# Substitutions in a minibinder against a Kitasatospora acyl carrier protein

Target, acyl carrier protein from Kitasatospora: MSDRTAVATAPQTTEQIRGWLLDRVAHYLGRPSADLAGHLPLSGYGRESVYTFALCADIERVLRVPVHPTVIWNIDTVDGLAAYLGFRSARR

Starting binder: SLLELLDDVEENIDDMSEKEVRKDKKKYLKAMIEYLEKLGDSEEVKRKLKHYKKALRFLKIFMKYGDIEDKKFVIKEAIKRMKKFVKKNQ

Predicted complex (target, then binder):
């Protein structure tokens, strides 16, 4: 059961989710987040299969939204994924 | 045309059944692949061609997970980006 402190540190707005996602992808790639852009294809960075499952696990753990890898493959940008996660959060 | 197909899907998707969503998603993916195959050999085109072929390969898996509203949202986001690319290259 998350407490208020844990919820307060989890991203809530679409823009906060966007920044959190960039940080997560940068972490998996071993690159600074400044090297990434939210509008560029995730498939263009390479090693997509390596980090996609880890990203889905982090999203479910932190945002409490189950996400299948096919969603990431179809959206293919951080900006789009942030919009999707904002949509999912508003529906619940 | 491809833009007309994409516009038609975007306009009607909220009223589609899962069967219709799968059928139309297959249709626009095939059309986008054909468009890209004619567009040229730039690195950007090659990457997009690989990307959309993967999306077509995994179409059944995409349709199997999540609810219909999730699928519709994902498709609308993807269509927005597809339309931007096609318009830029007209």

All structures here were computed, as was every verdict on whether a substitution helped, hurt or preserved binding; nothing was measured.

## V74I

V74, on the binder's helix 4, rested against target V71, N74, I75 and Y84. The predicted consequence of V74I was a large gain in binding, and this mutant became the reference. Isoleucine kept the contacts with V71, I75 and Y84, and binder Y65 gained a hydrogen bond to Y84. The extra carbon probably filled this hydrophobic patch better.

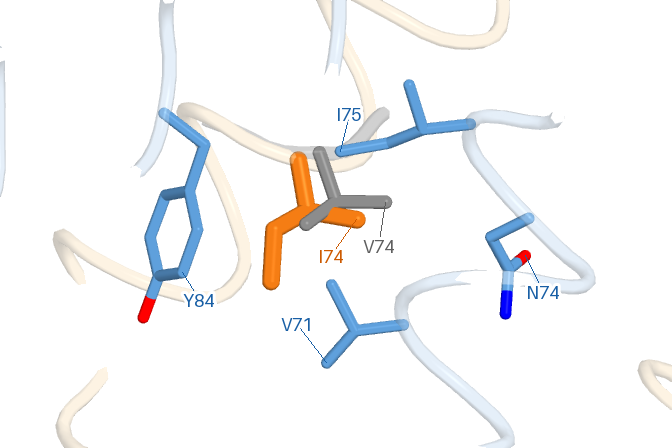
V74I beside target V71, N74, I75 and Y84, with the old side chain gray, the new one orange and target residues blue. Here and below, any dashes link polar atoms that lie close in one sampled model; some don't hold up in repeat predictions, and the text doesn't count them.

## R47K

Binder R47, on helix 3, lay along target S43, G44 and G46 and hydrogen-bonded to the G44 backbone. With lysine there, affinity was predicted to decrease, so arginine stayed. K47 touched only target Y45, and binder R81 lost its packing against target T77. Keeping the positive charge was apparently not enough to preserve the fit.

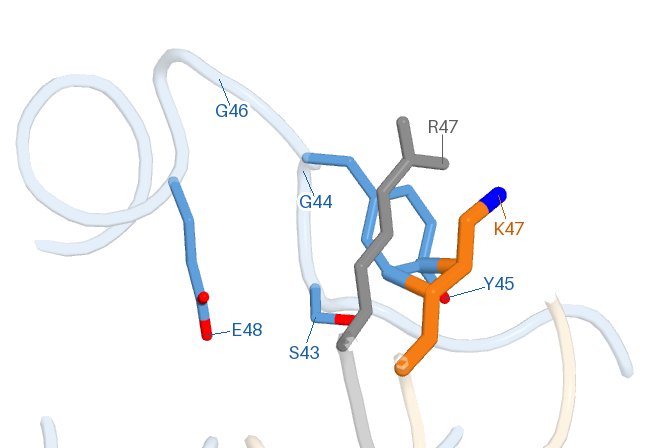
R47K near target S43, G44, Y45, G46 and E48.

## R47P

Proline replaced the same arginine, removing the side chain that bonded to target G44. This mutant was probably no different a binder from the reference and was not kept. P47 still touched target S43 and G44. The hydrogen bond thus looked dispensable, which left the lysine result without a clear explanation.

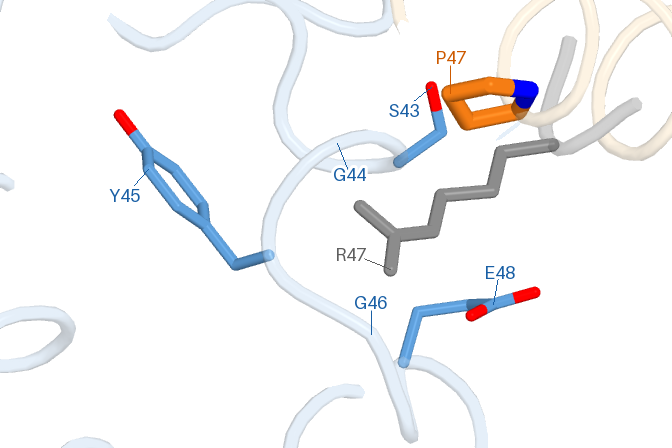
R47P near target S43, G44 and G46.

## Y65F

Y65, in the binder loop between helices 3 and 4, contacted target P66, V67, V71 and Y84, with hydrogen bonds to Y84, R88 and the P66 backbone. Y65F came out behind the reference in the predictions. Phenylalanine touched only target H68, and binder D70 lost its hydrogen bond to Y84. The tyrosine hydroxyl likely held the ring in place within this polar network.

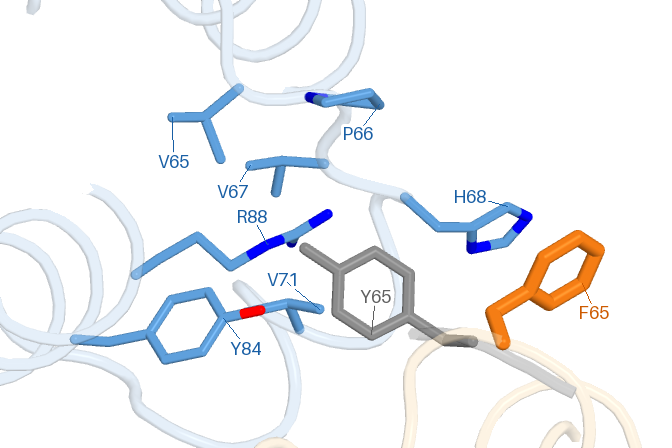
Y65F among target P66, V67, H68, V71, Y84 and R88.

## A55N

A55, on the binder's helix 3, only grazed target T70, W73 and N74. With asparagine, the binder was expected to bind much as before, and the reference stood. N55 hydrogen-bonded to N74 and the W73 backbone, but binder R47 and H51 lost some packing. Those losses, or the cost of stripping water from an amide, may have cancelled the benefit.

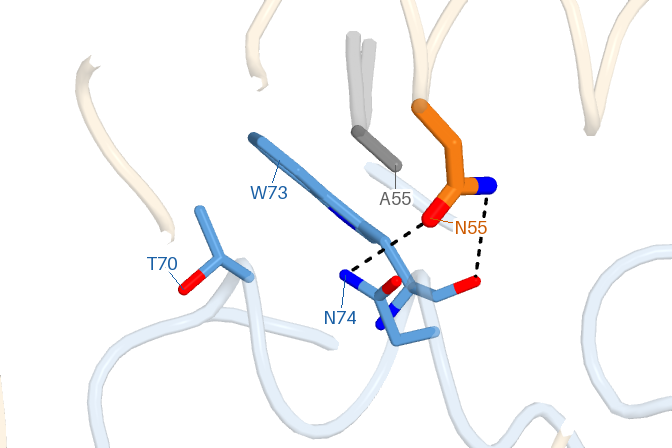
A55N facing target T70, W73 and N74.

## D67N

Binder loop residue D67 formed a salt bridge with target R91. The computed effect of D67N was a large loss of binding. Asparagine hardly reached R91, and farther away binder H51 lost contacts with target S43, E48 and D76. Since the amide is nearly the same size as the acid, the missing negative charge was the likely cause.

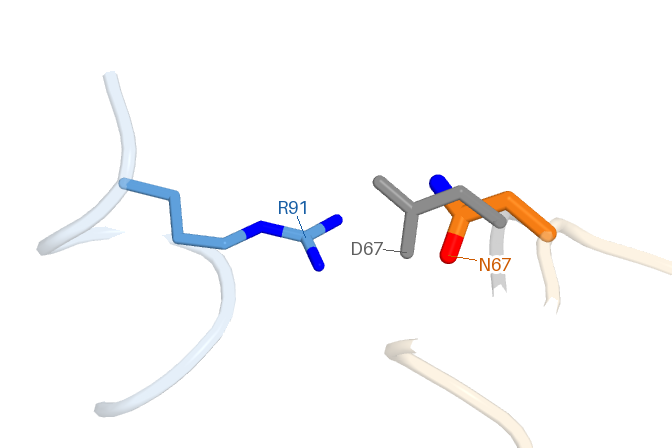
D67N next to target R91.

## F58L

F58, on the binder's helix 3, leaned on target W73. With leucine in its place, predicted affinity fell. L58 found no lasting contact with the target, suggesting that hydrophobicity alone was insufficient and that the larger aromatic ring was needed to reach the tryptophan.

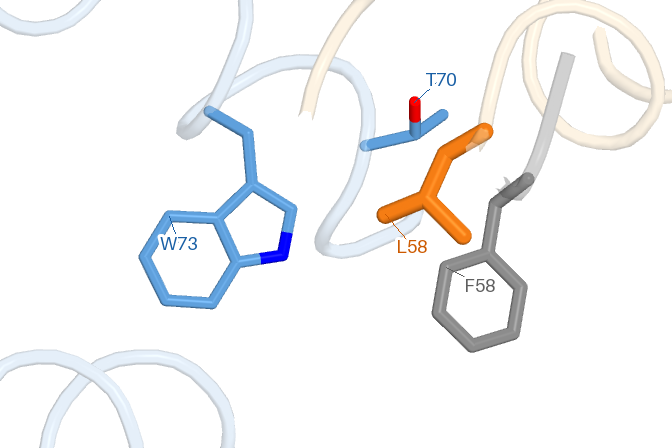
F58L near target T70 and W73.

## E44K

Binder E44, on helix 3, just brushed target P41. Carrying E44K, the binder was modelled as about equal to the reference, which was retained. Lysine made no consistent target contact. This position probably lay too far out on the rim for a charge reversal to matter.

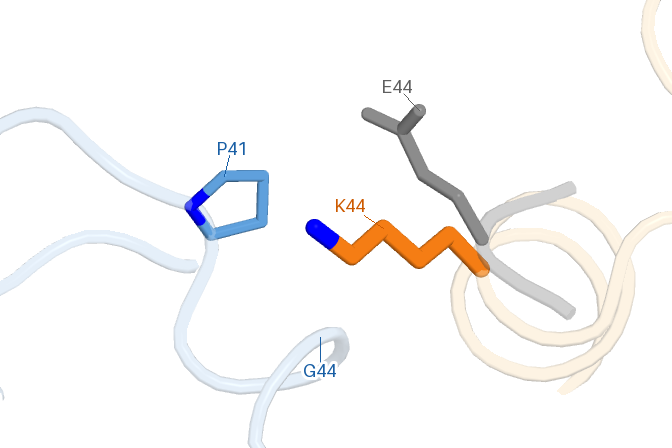
E44K near target P41 and G44.

## F62M

F62, on the binder's helix 3, sat against target T70 and N74. F62M finished far behind the reference in predicted binding. The mutant could not be placed on the target with confidence, so its contacts were unknown. A flexible methionine may have been a poor substitute for a broad, rigid ring.

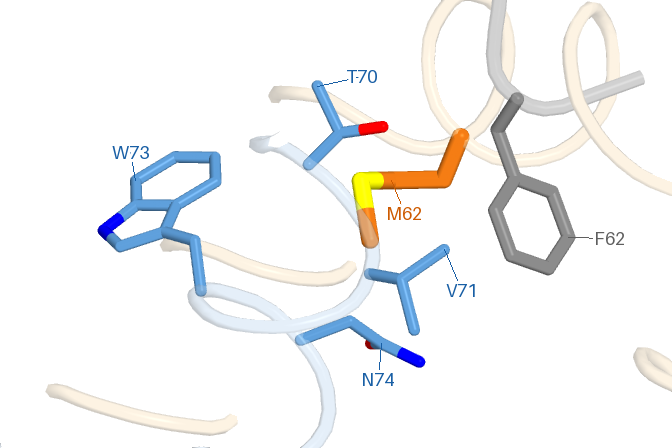
F62M by target T70, V71, W73 and N74.

## A55V

Valine replaced the binder alanine that skimmed target T70, W73 and N74. This mutant was predicted to bind more avidly and became the reference, now V74I/A55V. V55 pressed against W73, and binder I74 picked up target N74. Binder H51 also traded its hydrogen bond to target D76 for one to the W73 backbone. A small nonpolar group plausibly filled the gap without asparagine's desolvation cost.

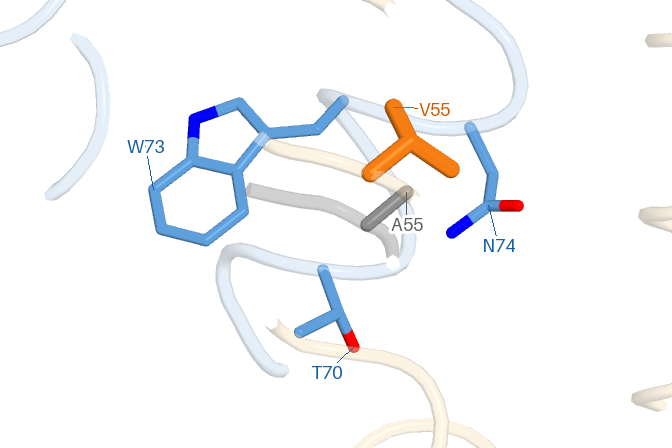
A55V facing target T70, W73 and N74.

## V55W

The binder's new V55, nestled against target W73, was enlarged to tryptophan. The predicted result was a large loss, and valine stayed. W55 contacted target W73 and N74 and hydrogen-bonded to the W73 backbone, while binder H51 lost target S43. The contacts did not explain so steep a drop, though the indole may have been too bulky for a space that suited valine.

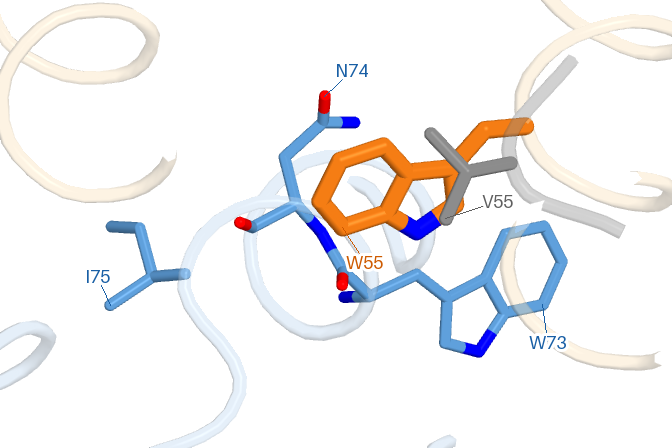
V55W beside target W73, N74 and I75.

## H51L

H51, on the binder's helix 3, touched target S43, W73 and D76 and hydrogen-bonded to the W73 backbone. With leucine, computed affinity increased, making V74I/A55V/H51L the reference. L51 kept contact with W73 and D76, binder V55 gained target N74, and binder D70 hydrogen-bonded to target Y84. Nonpolar packing beside the tryptophan was apparently worth more than histidine's hydrogen bond.

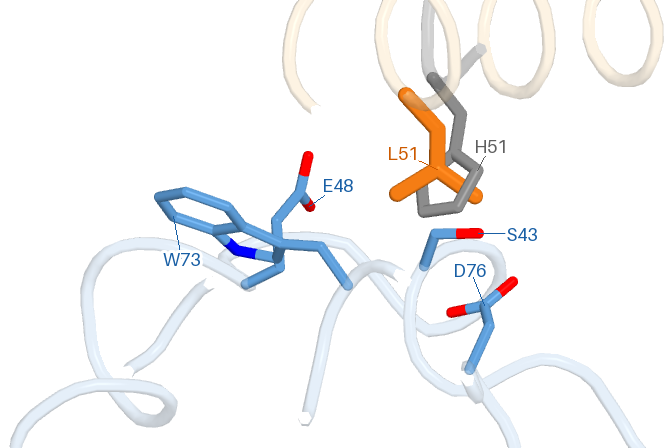
H51L among target S43, E48, W73 and D76.

## R47V

By this stage binder R47 contacted only target G44. The valine mutant was probably neither a stronger nor a weaker binder than the reference, and it was set aside. V47 touched target S43 instead, seemingly exchanging one minor contact for another.

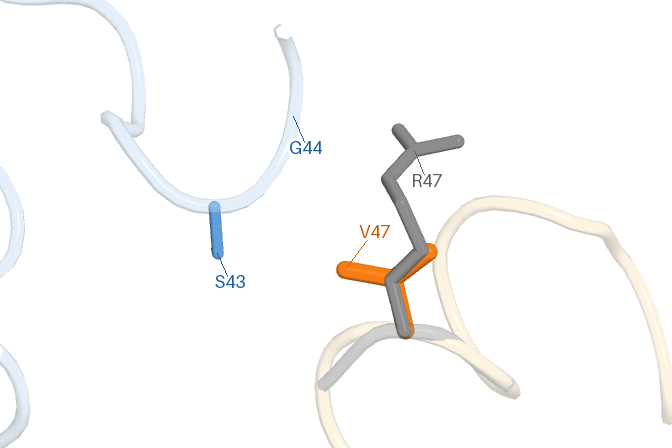
R47V near target S43 and G44.

## E69L

E69, on the binder's helix 4, made only glancing contact with target F87 and R91. E69L came out far behind the reference in the calculations, and no reliable bound arrangement emerged. The old contacts were too faint to explain this. Possibly the glutamate helped attract the nearby target arginines from a distance.

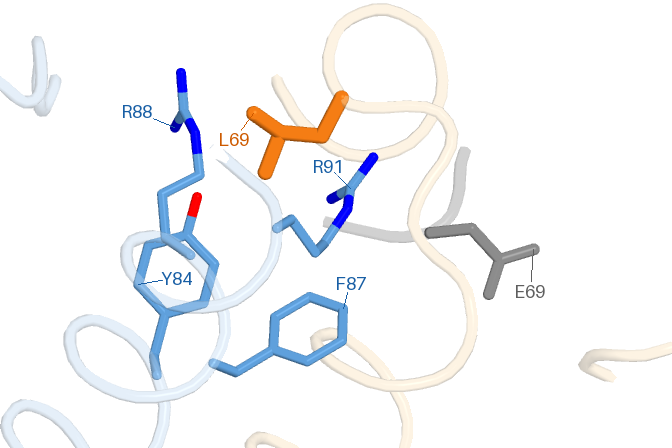
E69L laid onto the reference's pose, near target Y84, F87, R88 and R91.

## D70L

Binder D70, also on helix 4, formed salt bridges with target R88 and R91 and both touched and hydrogen-bonded to target Y84. With leucine, the binder was expected to bind far less avidly. Its position on the target was again uncertain. Leucine can provide neither charge pairing nor hydrogen bonds, so it probably left this polar cluster without a partner.

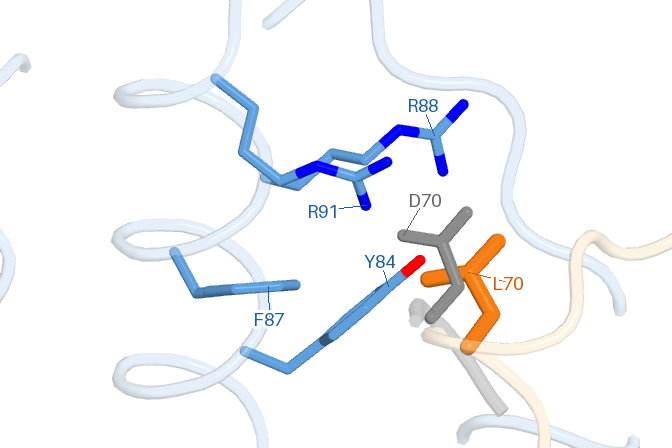
D70L laid onto the reference's pose, beside target Y84, F87, R88 and R91.

## R47L

Leucine was next to replace binder R47 and its contact with target G44. The predicted effect on binding was negligible, and arginine remained. L47 only skimmed target S43 and G44. As with proline and valine, a nonpolar side chain seemed to find little to grip here.

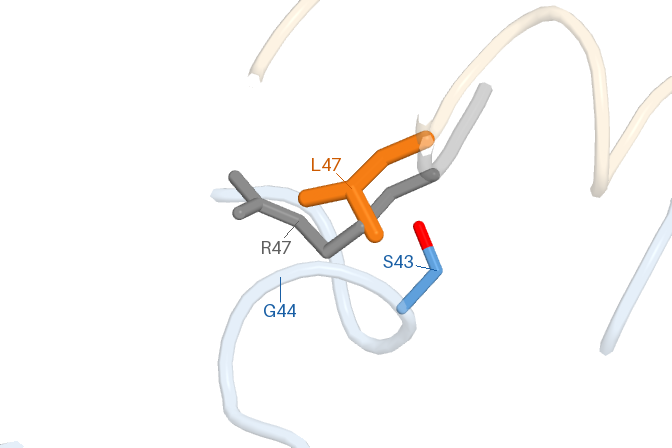
R47L near target S43 and G44.

## D67E

Glutamate lengthened binder D67, the salt-bridge partner of target R91. Predicted affinity stayed put, and the reference was unchanged. E67 was only marginally in contact with R91, much like the earlier asparagine, yet avoided its penalty. This suggested that negative charge in the area mattered more than a precise salt bridge.

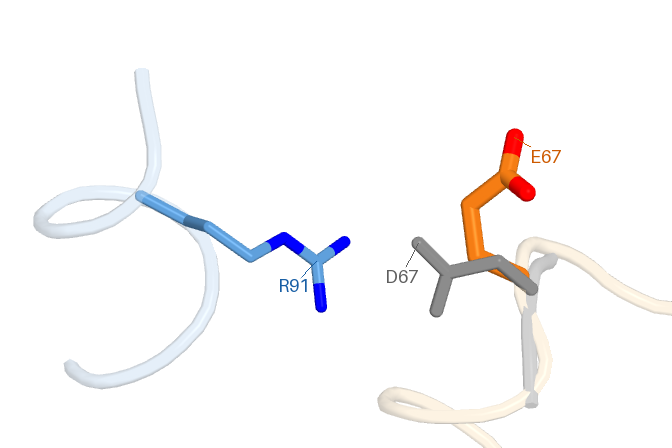
D67E next to target R91.

## What the predictions favored

The best design was V74I/A55V/H51L, with a confidently modelled interface and predicted binding far better than that of the starting binder.

Final binder: SLLELLDDVEENIDDMSEKEVRKDKKKYLKAMIEYLEKLGDSEEVKRKLKLYKKVLRFLKIFMKYGDIEDKKFIIKEAIKRMKKFVKKNQ

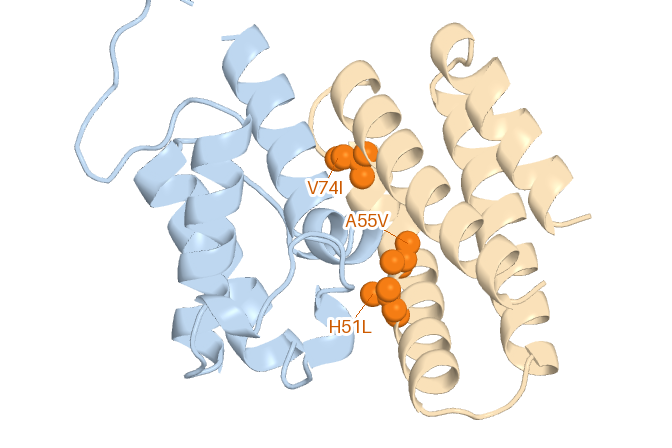
The whole final complex, with the target pale blue, the binder pale orange and the side chains at V74I, A55V and H51L as orange spheres.

The predictions favored closely fitted nonpolar side chains in the middle of the interface: isoleucine at binder position 74 against target V71, I75 and Y84, and leucine at 51 and valine at 55 against target W73. They preferred phenylalanine at binder positions 58 and 62, facing target W73 and T70/N74 respectively. Binder F73 also lay against target A83, Y84 and F87, but was never varied.

Around target Y84, R88 and R91, the models favored polar and acidic partners: binder Y65 with its hydroxyl, either acid at 67, and the original E69 and D70. Binder positions 44 and 47 offered no gain, and lysine at 47 was unfavorable. The main things to avoid, on these predictions, were neutralizing the acids near the target arginines, giving up the rings at 58 and 62 or the hydroxyl at 65, and putting a side chain as large as tryptophan at 55.